The target was a DUF2129 domain-containing protein.

Target sequence: MSLVFKDESNEKMTPRTQIIVWLNQISDQYKLRRFGNIIYFSRKNKYVILYVSSQYAAKTIAELRSKSYVQSVETSKTDELDFSAEHEEKMMRELKEEAEKLREENEDLRV

Starting binder sequence: SEEDLKLVIELIRELEKSYSPREAVKIALKILQEVLKDEDDEISNPEEILKMSSPHILEFILNILANLSPKTIERFIEKLIKKVKESQ

All structures and effects on binding described here were predicted by computation, not measured.

## Candidate 1

K6F/D40W/I64Y/N67Y introduced four aromatics. In the starting binder, Asp40 had a salt bridge and backbone hydrogen bond to target Arg43, Ile64 lay against target Tyr40, and Asn67 met target Trp22, Tyr47 and Asn45; Lys6 had no steady partner. Following these substitutions, the binder was predicted to bind far less tightly. It could not be placed reliably, perhaps because of the added bulk, though no single change could be blamed.

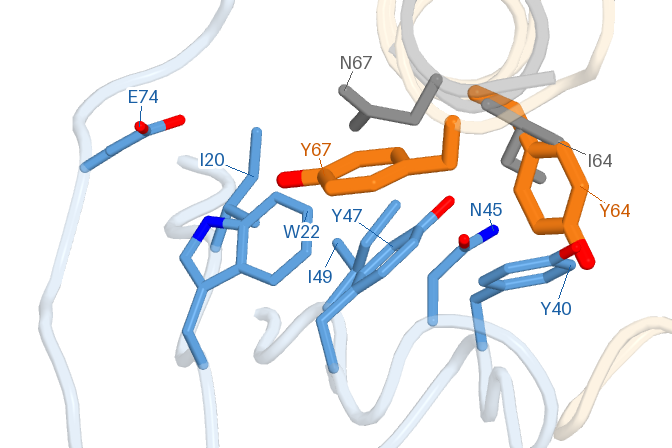
Binder N67Y and I64Y laid onto the earlier pose near target Trp22, Tyr40 and Tyr47, with old side chains gray, new ones orange and target residues blue. These views use one predicted model apiece and draw its polar contacts as dashes; the description keeps to bonds found in a majority of the models.

## Candidate 2

L36M/E39M/F60W/I64L changed binder Leu36, Phe60 and Ile64, all touching target Tyr40, and binder Glu39, which paired with target Lys44. In sum, the prediction was a large setback. No dependable binding mode emerged; crowding by tryptophan and loss of the salt bridge were both plausible causes.

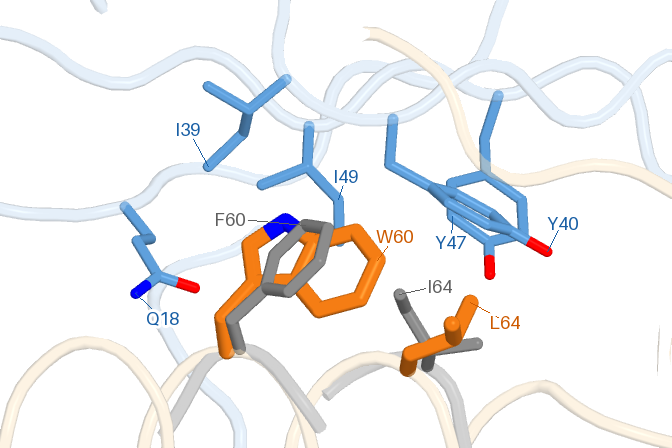
Binder F60W and I64L laid onto the earlier pose near target Ile39, Tyr40 and Ile49.

## Candidate 3

P21S replaced a proline in the binder's second helix that had no lasting target contact. Predicted affinity stayed level with the baseline, still the starting design. Serine found no partner either, although the salt bridge from binder Glu42 to target Arg43 disappeared.

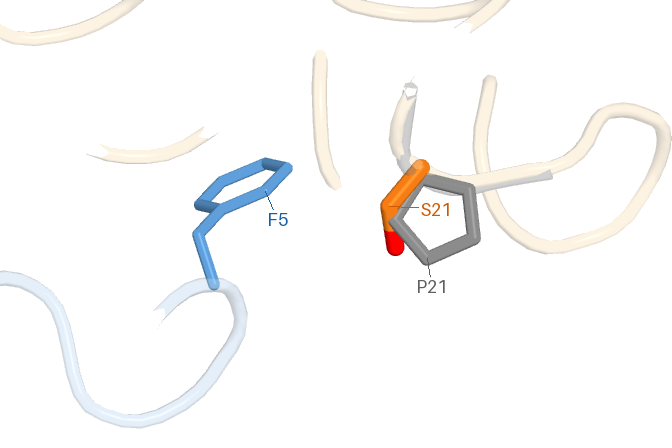
Binder P21S and target Phe5, with the old binder laid onto the new pose.

## Candidate 4

M52Q altered a binder loop methionine resting on target Tyr51. The prediction flagged a loss of affinity. Glutamine still reached the ring, but a polar amide probably suited it less than methionine's hydrophobic chain. Binder Glu48 also lost its hydrogen bond to target Asn37.

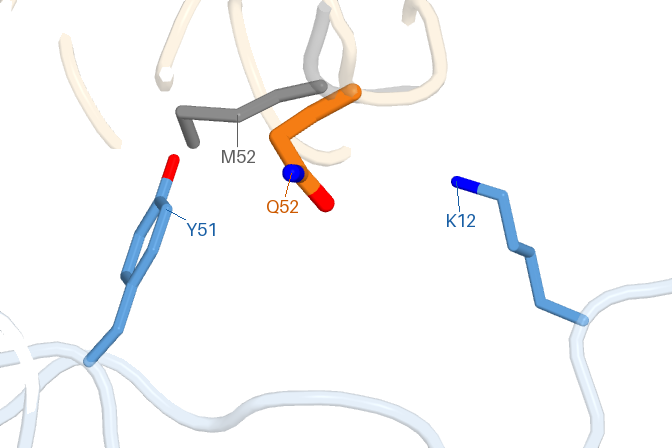
Binder M52Q near target Lys12 and Tyr51, with the old binder laid onto the new pose.

## Candidate 5

D40H/F60V replaced the binder aspartate paired with target Arg43 and the fourth-helix phenylalanine covering target Ile39, Tyr40 and Ile49. The binder was expected to hold about as tightly as the baseline. Its pose shifted, His40 made no steady contact, and Val60 retained only target Ile39. The contacts did not explain why these losses cost so little.

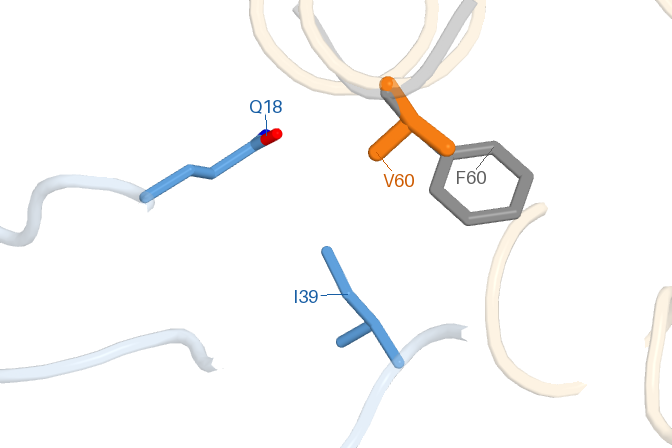
Binder F60V near target Gln18 and Ile39, with the old binder laid onto the new pose.

## Candidate 6

E16F/S20E/E59R/N63T changed two binder residues without steady contacts, plus Glu59 and Asn63 in its fourth helix, both engaging target Gln18 and Ser76. The computed result was a setback. In a shifted pose, binder Phe16 reached target Met91, Arg59 hydrogen-bonded to target Thr78, and Thr63 met target Ile20 and Ile49. Losing both hydrogen bonds to target Ser76 may have outweighed these additions.

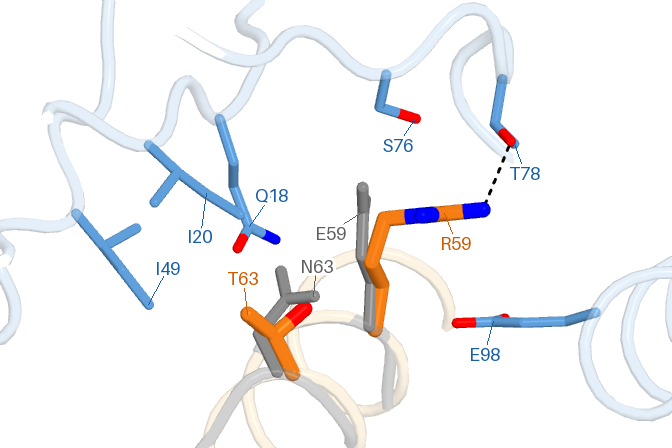
Binder N63T and E59R near target Gln18, Ser76 and Thr78, with the old binder laid onto the new pose.

## Candidate 7

E59Q neutralized the binder glutamate that hydrogen-bonded to target Ser76 and leaned on target Gln18 and Thr78. The variant roughly matched the baseline in predicted affinity. Glutamine hydrogen-bonded to both Ser76 and Gln18, suggesting that the negative charge was dispensable.

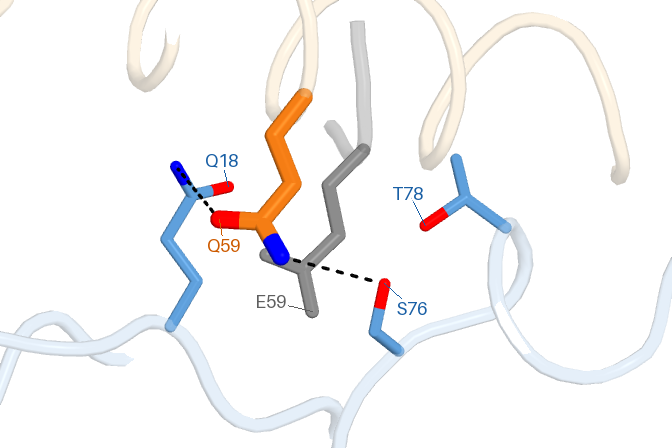
Binder E59Q beside target Gln18, Ser76 and Thr78.

## Candidate 8

N67L replaced the binder's fourth-helix asparagine, which lay against target Trp22 and Tyr47 and had a backbone hydrogen bond to target Asn45. It registered as a predicted affinity gain and became the baseline. Leucine kept both rings and added target Ile20, so this hydrophobic patch probably preferred a nonpolar partner. The gain came despite binder Glu42 and Ser44 losing their backbone hydrogen bonds to the target.

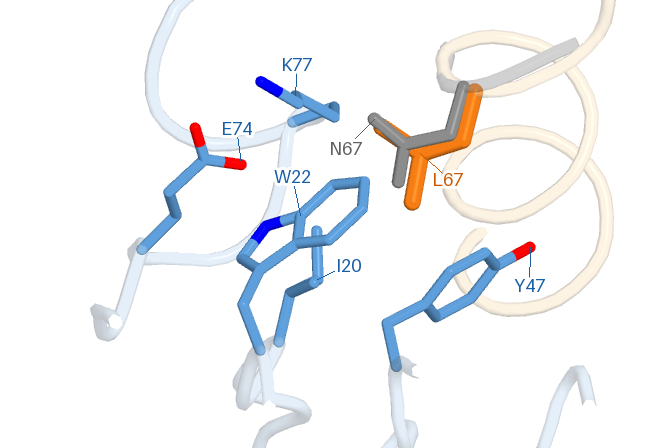
Binder N67L near target Ile20, Trp22 and Tyr47, with the old binder laid onto the new pose.

## Candidate 9

E42L changed a binder strand residue that now only grazed target Tyr40. With this substitution, binding was predicted to weaken. Yet leucine lay against target Phe41 and restored the backbone hydrogen bond to it. Binder Asn63 stopped packing against target Lys77, but the contacts offered no clear explanation.

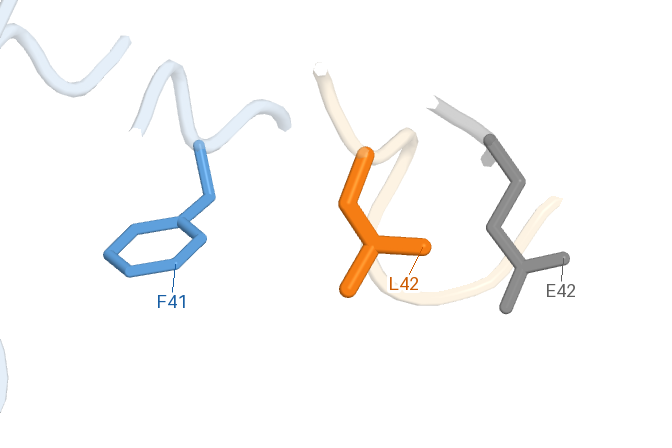
Binder E42L beside target Phe41.

## Candidate 10

R13K exchanged an arginine in the binder's first helix that lacked a steady partner. The modelled change was neutral. Lysine merely brushed target Val4, consistent with a charge-preserving swap at the interface's edge.

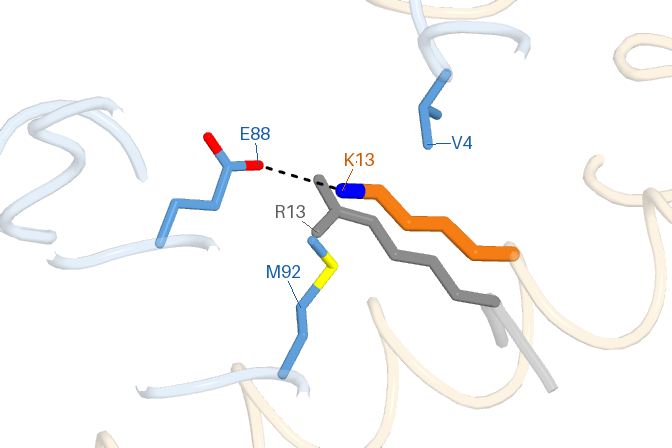
Binder R13K with target Val4, Glu88 and Met92.

## Candidate 11

L67V shortened the binder leucine spanning target Ile20, Trp22 and Tyr47. The variant lost predicted affinity. Valine kept the aromatics, but the pose shifted and target Ile20 met binder Asn63 instead. The patch apparently needed reach as well as hydrophobicity.

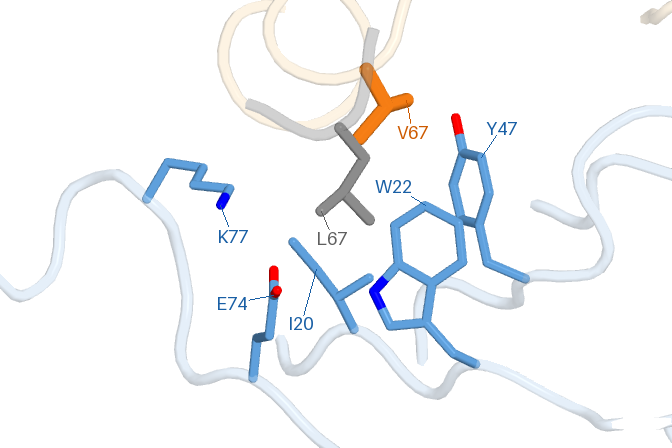
Binder L67V near target Ile20, Trp22 and Tyr47.

## Candidate 12

D41S/I43E/E48Q/N63V altered binder Asp41, hydrogen-bonded to target Tyr40 and Ser42; Ile43, against target Tyr40; Glu48, grazing target Asn37; and Asn63, hydrogen-bonded to target Gln18, Ser76 and the Lys77 backbone. Together they gave a severe predicted setback, with no reliable placement. Valine's inability to make side-chain hydrogen bonds and the new charge at a packing position could each have contributed.

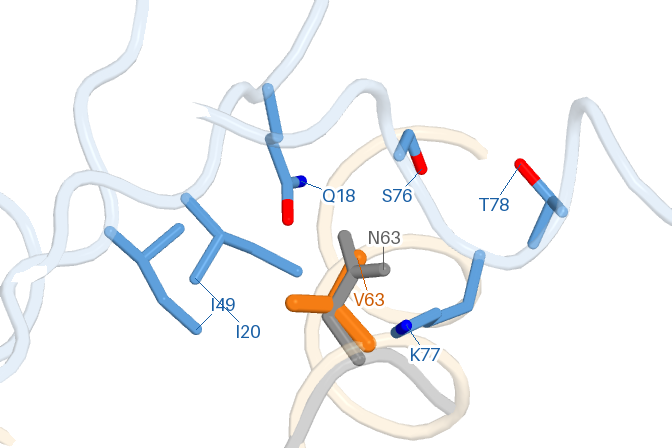
Binder N63V laid onto the earlier pose near target Gln18, Ser76 and Lys77.

## Candidate 13

K6Y/E10L changed the binder's first helix, where Lys6 touched target Leu81 and Glu10 had no steady partner. Following these substitutions, the binder was predicted to bind more tightly, and both were carried forward. Its Tyr6 contacted target Leu81, Asp82, His87 and Met91 and hydrogen-bonded to the Asp82 backbone, while its Leu10 met target Glu88, Met91 and Met92. Uncharged side chains probably suited this methionine-bearing helix face, though their contributions were not separated.

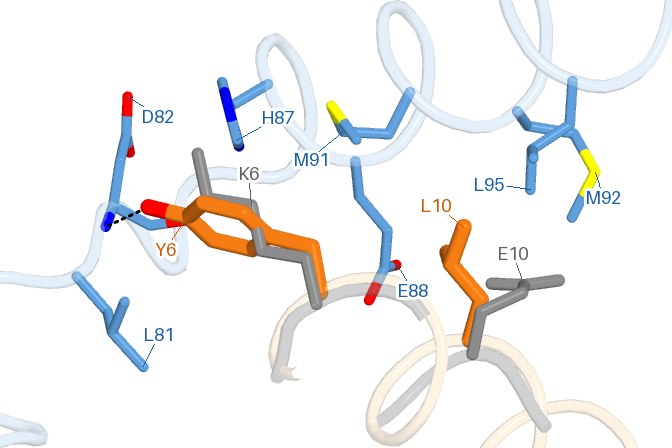
Binder K6Y and E10L against target Leu81, Asp82, His87, Met91 and Met92.

## Candidate 14

E59R reversed the charge of the binder glutamate lying among target Gln18, Ser76 and Thr78. The calculation flagged a large affinity loss. Arginine engaged only Thr78, with a hydrogen bond. Since glutamine had been tolerated, the likely trouble was a longer, positive side chain that gave up Ser76 and Gln18.

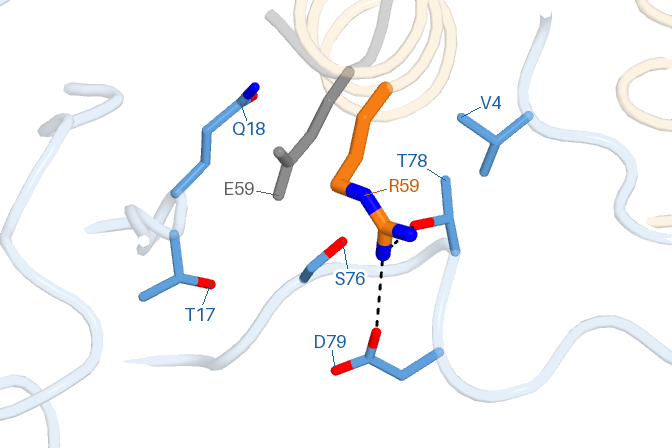
Binder E59R near target Gln18, Ser76, Thr78 and Asp79.

## Candidate 15

E59A cut the same binder glutamate, hydrogen-bonded to target Ser76, back to a methyl group. Predicted affinity fell. Alanine only skimmed target Leu3, Gln18 and Thr78, and backbone hydrogen bonds regained elsewhere did not compensate. This again pointed to a need for a polar group reaching target Ser76.

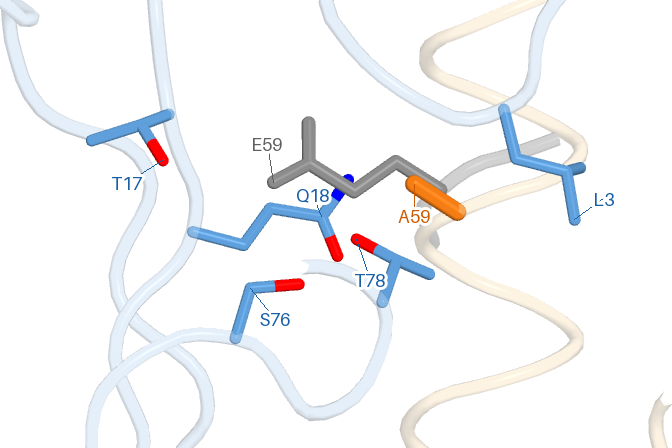
Binder E59A near target Leu3, Gln18, Ser76 and Thr78.

## Candidate 16

Y6K/S44K/H56D/L67F replaced binder Tyr6, on the surface around target His87; Ser44, grazing target Ile39; His56, hydrogen-bonded to target Arg16, Gln18 and Tyr51; and Leu67, on the target's Trp22 patch. Overall, this was a predicted setback. In a shifted pose, binder Lys6 kept tyrosine's partners while Lys44 and Phe67 added contacts. However, binder Asp56 lost target Arg16, and binder Glu3 approached the like-charged target Glu94. Either might have hurt, but the cause remained unresolved.

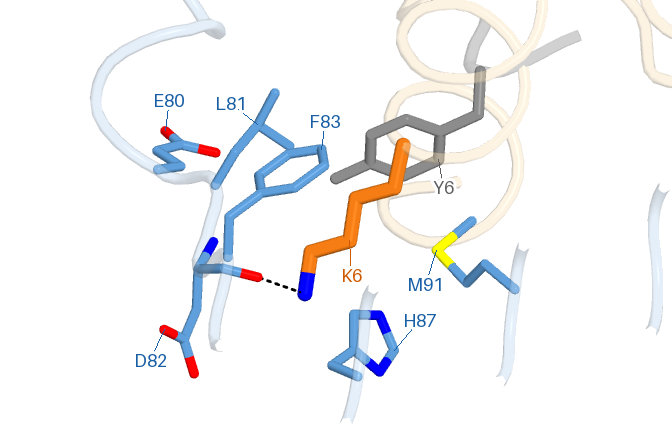
Binder Y6K near target Leu81, Asp82, His87 and Met91.

## Candidate 17

S44V/P55E/H56A/F60L changed the binder's loop Ser44, grazing target Ile39, and three fourth-helix residues: Pro55, without a steady partner; His56, bonded to target Arg16, Gln18 and Tyr51; and Phe60, over target Ile39, Tyr40 and Ile49. Tighter binding was predicted, and this became the baseline.

Binder Val44 lay along target Ile38 through Phe41, with a backbone hydrogen bond to Ile39. Binder Ala56 and Leu60 kept their backbone bonds to target Gln18, Leu60 still covered target Ile39 and Ile49, and Glu55 stayed free. Valine suits packing beside a strand and may have offset the lost histidine contacts, but it was never tested alone.

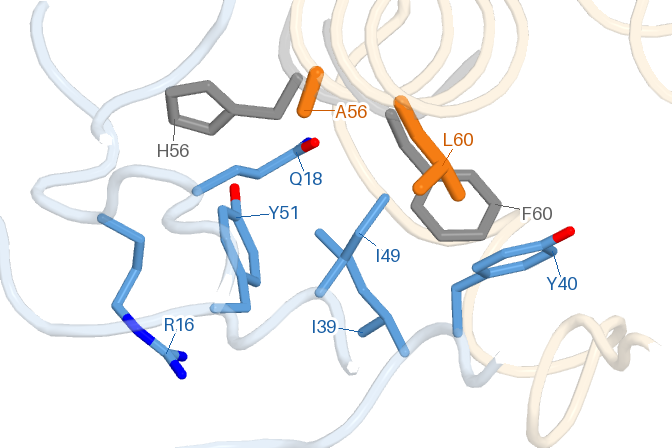
Binder F60L and H56A near target Gln18, Ile39, Ile49 and Tyr51.

## Candidate 18

R13K was tried again, with binder Arg13 now forming a salt bridge to target Glu88. The prediction signalled essentially no change in affinity, and arginine stayed. Lysine scarcely reached Glu88, suggesting that the bridge contributed little.

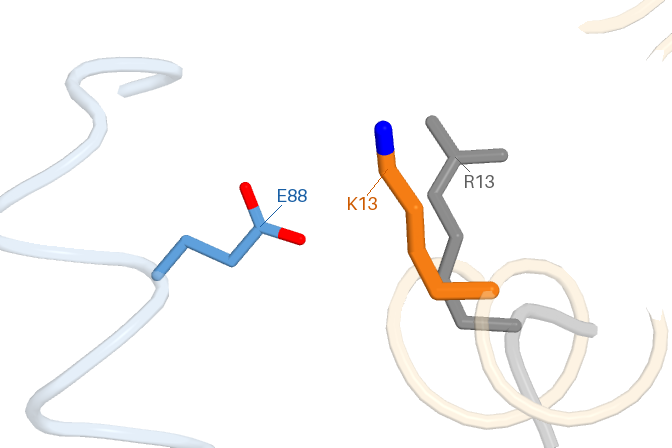
Binder R13K beside target Glu88.

## What the predictions favored

The best design carried K6Y/E10L/S44V/P55E/H56A/F60L/N67L. It was predicted to bind far better than the start, through a confidently modelled interface.

Final binder sequence: SEEDLYLVILLIRELEKSYSPREAVKIALKILQEVLKDEDDEIVNPEEILKMSSEAILELILNILALLSPKTIERFIEKLIKKVKESQ

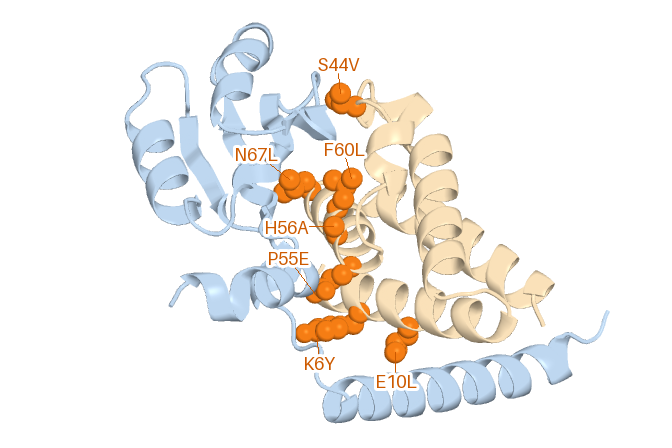
The final complex, with the target pale blue, the binder pale orange and side chains differing from the start as orange spheres.

The predictions favored moderately sized hydrophobic side chains over the target's strands. The clearest case was binder Leu67 on target Ile20, Trp22 and Tyr47, where it outperformed asparagine and valine. Binder Val44 and Leu60 around target Ile39 were supported only as part of a group, as were Tyr6 and Leu10 against the helix bearing target Met91. Binder Leu36, Ile43 and Ile64 remained clustered on target Tyr40.

They also favored well-placed hydrogen bonds: glutamate or glutamine at binder position 59, reaching target Ser76. Binder Asn63, bonded to target Gln18, Ser76 and Lys77, and Asp41, bonded to target Tyr40 and Ser42, seemed worth preserving, although neither was changed alone.

The predictions disfavored arginine or alanine at binder position 59, glutamine at 52 and leucine at 42. Combinations that put larger aromatics at binder positions 60, 64 or 67 also fared poorly, and extra contacts alone did not guarantee better predicted binding.